Client: The target is an N-acetyltransferase domain-containing protein, and the site mixes aromatic and aliphatic side chains with charged groups and exposed loop backbone. How does a nanobody cover the greasy parts while satisfying the polar ones?

The target sequence: MSDVSAVEIVPFSIEHKQAFRDLNVEWISKYFKMEESDYKSLDHPQEYILDKGGYIAMALIDRKAVGSCALIKMAQDGNYEVAKMGVDPSIHGQGIGKQLGIHVINKAKELGATRLYIESNRILVPAVSLYKKLGFQEVSGIESPYERCDIQMEMILV

The starting nanobody: EVQLVESGGGLVQPGGSLTLSCAASGFVSSILIAAWYRQAPGKKRELVAGIEDPEGTDYMDSVKGRFTISRDNAKNSVYLQMNSLRAEDTAVYYCAALIKLRGLSGNGKAYWGQGTLVTVSS

Predicted structure:
């Protein structure tokens, strides 16, 4: 069945700051615990994401933010981390995570990215499943700054 | 201390069925998320199926329509019904769960079982 309400994906603006934080605190604090990098990115997204050359996508339904996903520019040129994917759990089955994923992949290509990187946890089944369907593959031997991370994935862009 | 114990593995012919069970023991308040992973010899561990309270179920493409994940919250147990088994389903199957401990506030913690072997062979 097609969606009842249309999803609009827009760039982050200051009016989305609270929603960006809330959407991600919800899953992080429900399943894990907030870590230092979460506070930096979620409380200060302009400084820690956007000013450093990153990007944040917001998914809206009826002008309400129901999802987010960020691109965080990494120190190695051409490398971006896909992070802070959060979708309102009440909007299940509508493919919002997939739409956000496709959007940020396309945005990363526009930014000149050659590699996308994800840190996740294997217990987050919808996320791991989605990233594999989008073309991410598991990698190993990479150090992670997050205690909660037990799987790392990448997508090589041409 | 919490343990996840898988059971139900074994040898089965192609086209056969098995039910895997995973029981959580210890001071368990609730299971927040449960999943089955599998690892065939020489391959990386891969997601098979997952189940969440608010999001329902998810399956890898190759098992959709053949495998069903379910849970019994009263028994702190997770199940994987495997039908129409194929040789490529041969693997060690691992149960994983994010568990909220009884008597503790805050977040859940992820636990893994030791695995149960499923062999599909004619």
């Amino acid at each position: 069945m097609s969606d009842v309400s249309a999803v609009e994906i827009v760039p982050f603006s200051i009016e989305h700051k609270q929603a960006f934080r809330d959407l991600n605190v919800e899953w992080i604090s429900k399943y894990f615990k907030m870590e230092e990098s979460d506070y930096k990115s979620l409380d200060h997204p302009q400084e820690y994401i956007l000013d450093k050359g990153g990007y944040i996508a917001m998914a809206l339904i009826d002008r309400k933010a129901v999802g987010s996903c960020a691109l965080i520019k990494m120190a190695q040129d051409g490398n971006y981390e896909v992070a802070k994917m959060g979708v309102d759990p009440s909007i299940h089955g509508q493919g919002i995570g997939k739409q956000l994923g496709i959007h940020v992949i396309n945005k990363a290509k526009e930014l000149g990215a050659t590699r996308l990187y994800i840190e996740s946890n294997r217990i987050l089944v919808p996320a791991v499943s989605l990233y594999k369907k989008l073309g991410f593959q598991e990698v190993s031997g990479i150090e992670s700054p997050y205690e909660r991370c037990d799987i790392q994935m990448e997508m090589i862009l041409v | 201390e919490v343990q996840l114990v898988e059971s139900g593995g074994g040898l089965v012919q192609p086209g056969g069925s098995l039910t895997l069970s995973c029981a959580a023991s210890g001071f368990v308040s609730s299971i927040l998320i449960a999943a089955w992973y599998r690892q065939a010899p020489g391959k990386k561990r891969e997601l098979v199926a997952g189940i969440e309270d608010p999001e329902g179920t998810d399956y890898m493409d190759s098992v959709k329509g053949r495998f069903t994940i379910s849970r019994d919250n009263a028994k702190n147990s997770v199940y994987l019904q495997m039908n129409s088994l194929r040789a490529e389903d041969t693997a060690v199957y691992y149960c994983a769960a994010l568990i909220k401990l009884r008597g503790l506030s805050g977040n859940g913690k992820a636990y893994w079982g030791q695995g149960t072997l499923v062999t599909v062979s004619s």

Consultant: We can compare each mutant with the best design so far, called the reference. All structures and outcomes here are computed predictions, untested by experiment. Numbering runs sequentially along each chain and follows no antibody scheme.

Client: Is I33H, in CDR1, something I'd regret ordering, binding-wise?

Consultant: Probably; predicted binding gets far worse. Binder Ile33 rests against target Tyr31 and Ile123, and with histidine the complex cannot be placed reliably. A polar ring seems a poor substitute between those hydrophobic groups.

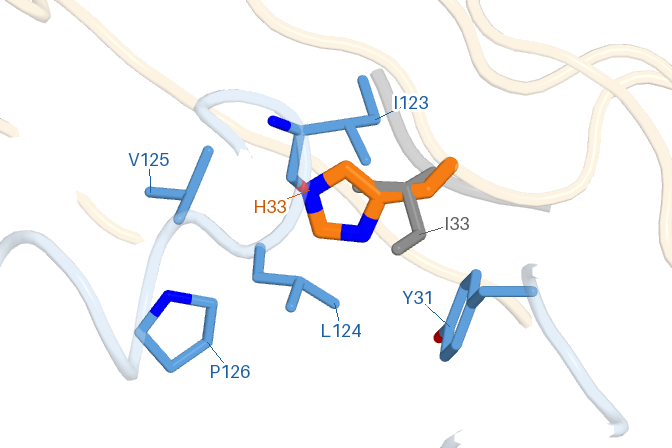
I33H, with the old side chain gray, the new one orange, and target residues including Tyr31 and Ile123 blue. Throughout, dashed lines are the polar contacts of just the one model drawn; the text counts only contacts that most of the models share.

Client: How should A35W in CDR1 plus N107L in CDR3 rank?

Consultant: Far below the reference in predicted binding. Binder Ala35 grazes target Ile123 and Val125, while Asn107 hydrogen-bonds to the backbone of target Phe32 and contacts target Lys33. The mutant has no dependable arrangement. Tryptophan may be too bulky, but either mutation could be responsible.

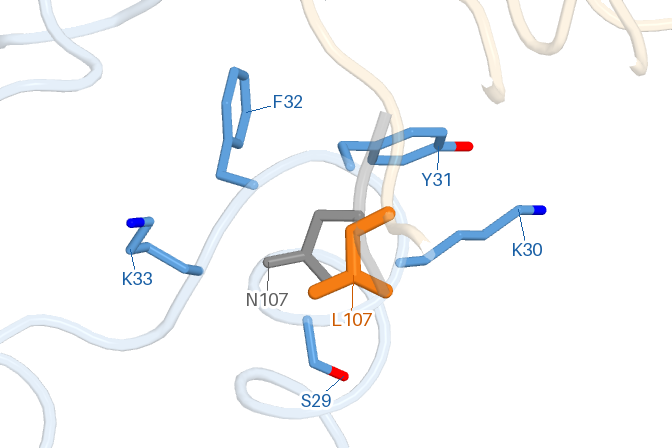
N107L, overlaid on the reference pose, near target Phe32 and Lys33.

Client: What do L32Y in CDR1 and G108E in CDR3 do to affinity?

Consultant: They lower predicted affinity sharply. Binder Leu32 and Gly108 both skim target Lys30, and Gly108 also approaches target Tyr31. The mutant's placement is uncertain, so contacts cannot apportion blame.

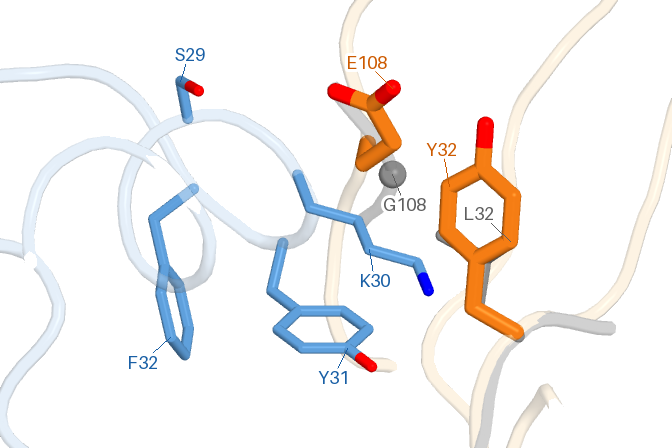
G108E and L32Y near target Lys30 and Tyr31.

Client: In what direction, if any, would P54T in CDR2 move binding?

Consultant: Predicted binding stays about where it is. Neither proline nor threonine keeps a steady contact with the target. Salt bridges appear elsewhere, from binder Asp53 to target Lys30 and binder Asp58 to target Lys133, without evident benefit. The starting design remains the reference.

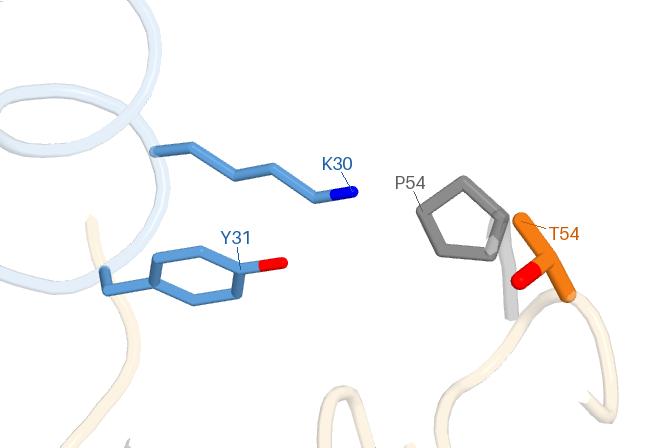
P54T with target Lys30 and Tyr31.

Client: Would I regret ordering N107G in CDR3?

Consultant: No, it improves predicted binding. Asparagine bonds to the backbone of target Phe32 and lies against target Phe32 and Lys33. Glycine gives up that packing and forms backbone-to-backbone hydrogen bonds with target Ser29 and Phe32. Its flexibility plausibly lets the two main chains fit together. This mutant becomes the reference.

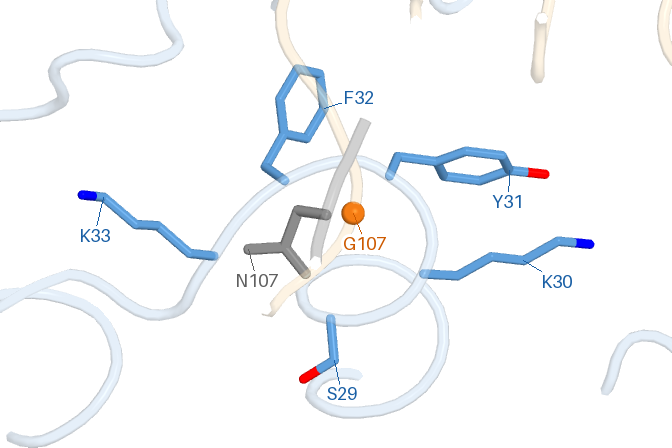
N107G beside target Ser29, Phe32 and Lys33.

Client: Where does I33N, in CDR1, rank against that reference?

Consultant: Far below it in predicted binding. Asparagine keeps isoleucine's contacts with target Tyr31 and Ile123 and even adds a hydrogen bond to the Ile123 backbone. That bond probably cannot repay the cost of stripping water from an amide in hydrophobic surroundings.

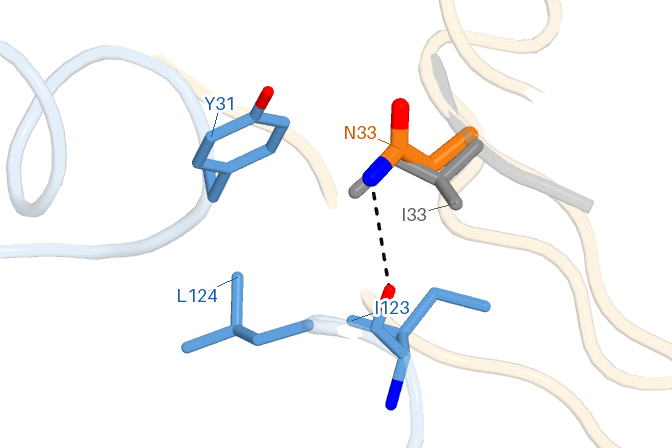
I33N beside target Tyr31, Ile123 and Leu124.

Client: What does G108E alone do to affinity?

Consultant: It lowers predicted affinity greatly. In this reference, binder Gly108 makes a main-chain hydrogen bond with target Tyr31; with glutamate, no trustworthy complex emerges. So close an approach may leave little room for a charged side chain.

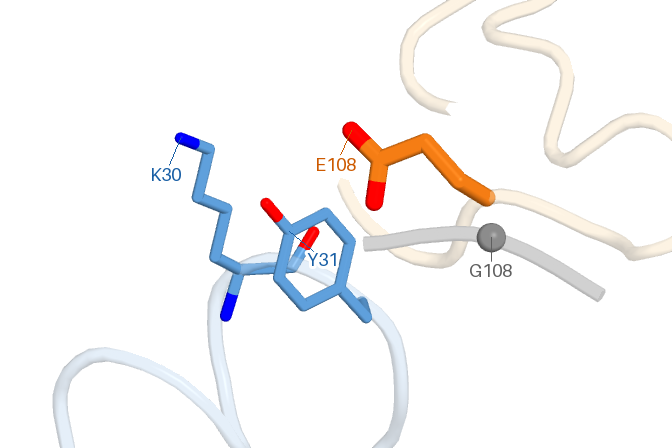
G108E beside target Lys30 and Tyr31.

Client: Which way would A96E, at the base of CDR3, move binding?

Consultant: Steeply downward, in the prediction. Binder Ala96 only brushes target Ile123, and the mutant's binding mode is unresolved. Putting a longer, charged group beside that hydrocarbon is a likely cause.

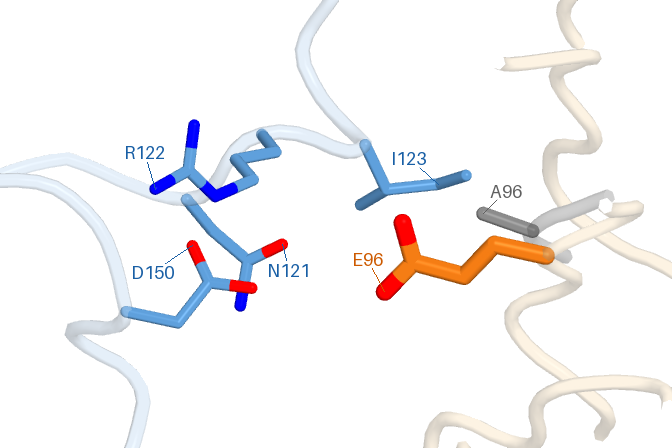
A96E with target Arg122, Ile123 and Asp150.

Client: Is A35V in CDR1 with L98F in CDR3 an order I'd regret?

Consultant: Probably; expected binding is much worse. Binder Leu98 nestles against target Tyr31, Phe32 and Ile123, and Ala35 lightly meets target Ile123 and Val125. With both enlarged, the nanobody finds no convincing position. Crowding is plausible, though this pair cannot show where.

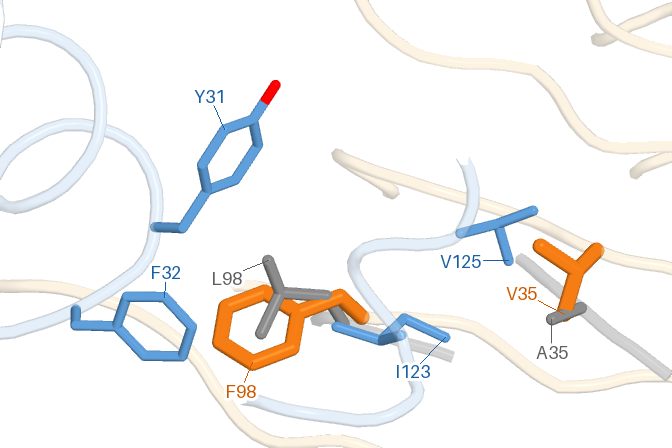
L98F and A35V among target Tyr31, Phe32, Ile123 and Val125.

Client: How does A35V rank by itself?

Consultant: Far below the reference in modelled binding. Valine presses on target Ile123, where alanine merely grazes Ile123 and Val125. This mutation alone suffices for a large loss, suggesting that alanine's smallness lets the surrounding interface close.

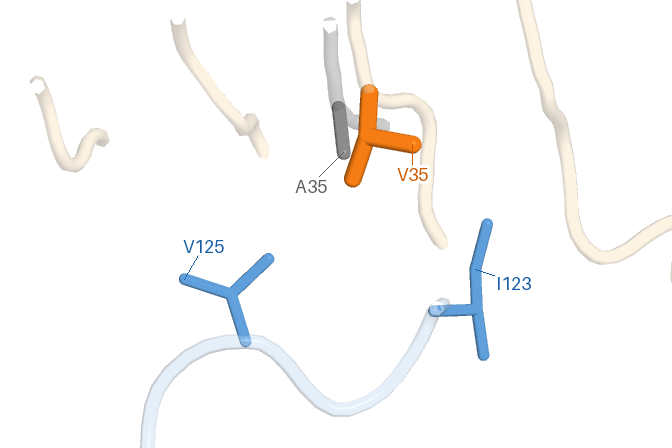
A35V beside target Ile123 and Val125.

Client: What do A34R in CDR1 and L98Q in CDR3 do to affinity?

Consultant: They cut predicted affinity severely. Binder Ala34 just reaches target Ile123, while Leu98 covers target Tyr31, Phe32 and Ile123. No reliable contacts can be read for the mutant. Making the leucine polar could hurt, as could adding arginine's charge and bulk.

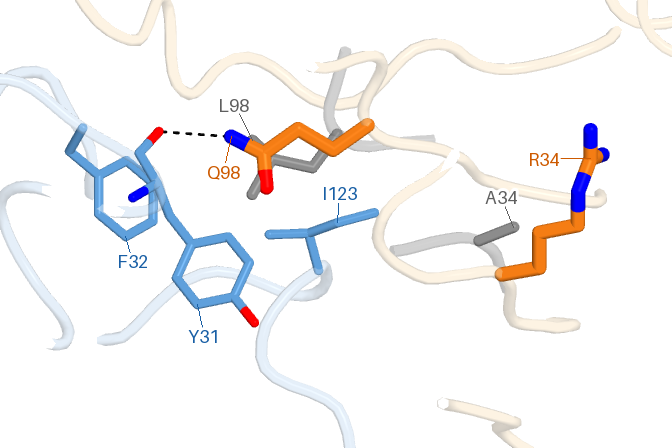
L98Q and A34R near target Tyr31, Phe32 and Ile123.

Client: In what direction would E55Y in CDR2 with L98M in CDR3 move binding?

Consultant: Downward, as computed. Binder Glu55 hydrogen-bonds to target His92, whereas tyrosine leans on it. Methionine keeps leucine's partners, target Tyr31, Phe32 and Ile123. Binder Lys44 also gains packing with target Glu138, and binder Asp58 a hydrogen bond to target Ser129, so the contacts do not explain the decline.

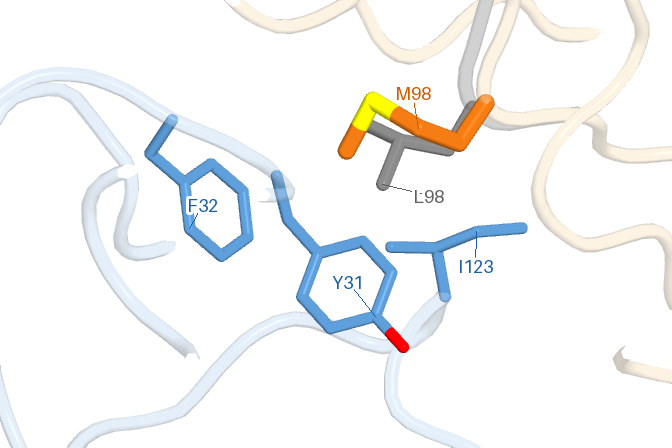
L98M beside target Tyr31, Phe32 and Ile123.

Client: Would I regret G108A in CDR3?

Consultant: Probably; predicted binding gets worse. Glycine's backbone hydrogen bond to target Tyr31 gives way to a glancing contact, and binder Leu98 leaves target Phe32. Taken with the glutamate result, this suggests that even a methyl group disturbs the loop's fit.

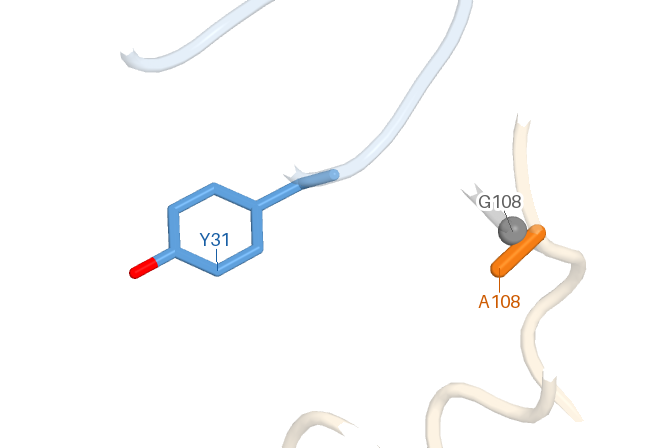
G108A beside target Tyr31.

Client: How should A110V, also in CDR3, be ranked?

Consultant: Above the reference in predicted binding. Alanine hardly reaches target Asn121, whereas valine settles against target Ile123, probably burying more hydrophobic surface. Binder Leu98 again leaves target Phe32, so that contact appears dispensable. The reference now carries N107G and A110V.

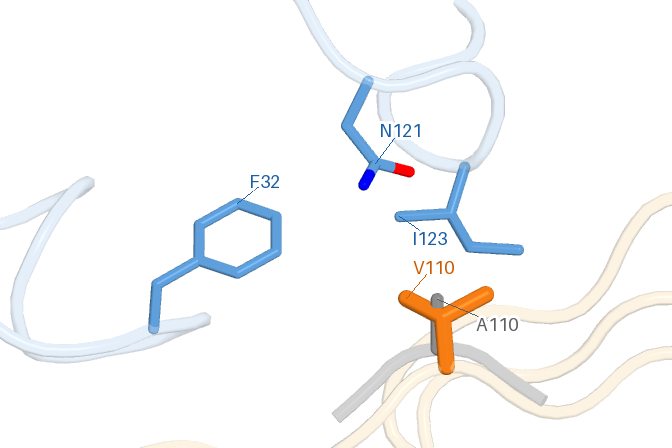
A110V with target Phe32, Asn121 and Ile123.

Client: What does E52F in CDR2 do to affinity?

Consultant: Nothing meaningful; predicted affinity holds steady. Binder Glu52 forms a salt bridge with target Lys30 and both touches and hydrogen-bonds to target Tyr31. Phenylalanine instead lies on target Val125 and Pro126, while binder Leu32 gains contact with target Tyr31 and binder Asp58 bonds to target Ser129. The exchange seems roughly even, and Glu52 stays.

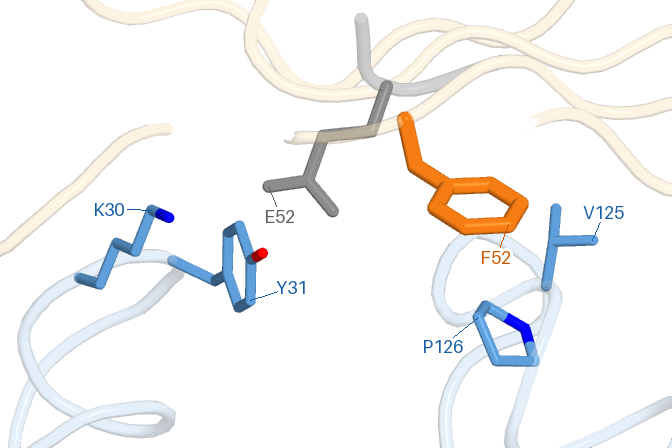
E52F among target Lys30, Tyr31, Val125 and Pro126.

Client: Which way would I33W in CDR1 move binding?

Consultant: Far downward, by prediction. Isoleucine's fit against target Tyr31 and Ile123 gives way to an ill-defined complex. Tryptophan is hydrophobic but much larger, so alongside histidine and asparagine it suggests that both shape and polarity matter here.

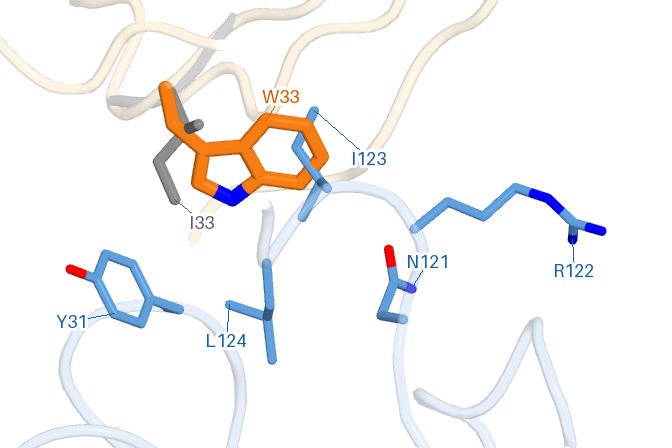
I33W, overlaid on the reference pose, near target Tyr31 and Ile123.

Client: Would I regret ordering A34M in CDR1 with D58V in CDR2?

Consultant: No, the pair improves predicted binding. Binder Asp58 contacts target Val125, and valine extends that to target Pro126, a sensible match for a nonpolar patch. Methionine has no lasting target contact, where alanine brushes target Ile123, and binder Leu32 gains packing with target Tyr31. Neither mutation is isolated, so the credit stays with the pair, and both join the reference.

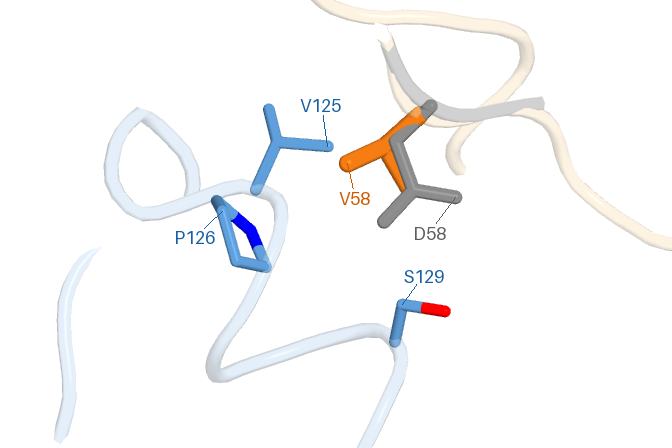
D58V beside target Val125, Pro126 and Ser129.

Client: How should G106R in CDR3 rank?

Consultant: About level with the reference in predicted binding. Glycine skims target Ser29 and Phe32. Arginine adds a salt bridge to target Glu26, hydrogen bonds to its backbone and to target Ser29, and packing against target Ser29 and Lys30. However, binder Gly107 loses its backbone bond to target Phe32, which may cancel the gains. Gly106 stays.

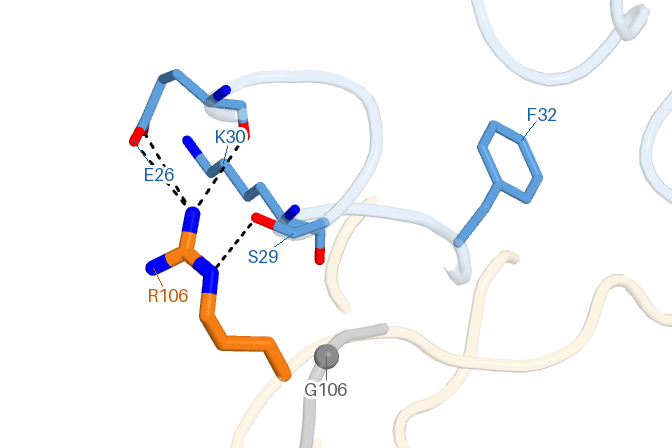
G106R near target Glu26, Ser29, Lys30 and Phe32.

Client: Which design comes out best overall?

Consultant: The one carrying A34M, D58V, N107G and A110V. Its predicted binding is far better than the start's, and its interface is modelled with confidence.

Its sequence: EVQLVESGGGLVQPGGSLTLSCAASGFVSSILIMAWYRQAPGKKRELVAGIEDPEGTVYMDSVKGRFTISRDNAKNSVYLQMNSLRAEDTAVYYCAALIKLRGLSGGGKVYWGQGTLVTVSS

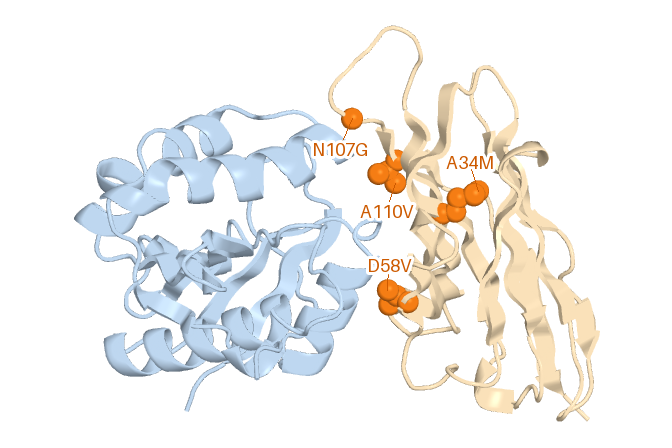
The whole final complex, with the target pale blue, the binder pale orange and side chains differing from the start as orange spheres.

Client: So what does this target want from a binder?

Consultant: The predictions favor medium-sized aliphatic side chains around target Tyr31 and Ile123: binder Ile33 and Leu98 touch both, with Leu32 on the tyrosine and Val110 on the isoleucine. Binder Val58, favored together with Met34, covers target Val125 and Pro126. Glycines at binder positions 107 and 108 let CDR3 bond to the backbones of target Phe32 and Tyr31. Binder position 52 accepts either glutamate or phenylalanine, with different partners.

The framework adds contacts that no mutant tests: binder Tyr37 and Trp112 meet target Arg122, Lys44 meets target Glu138, Leu47 meets target Val125 and Ser129, and Met60 meets target Lys132.

On the binder, the predictions disfavor polar or oversized residues at 33, enlarging Ala35, glutamate at 96 and replacing Gly108. Extra salt bridges at the rim bring no clear gain in predicted binding, so the priority is a closely fitted hydrophobic center with room for the backbones to pair.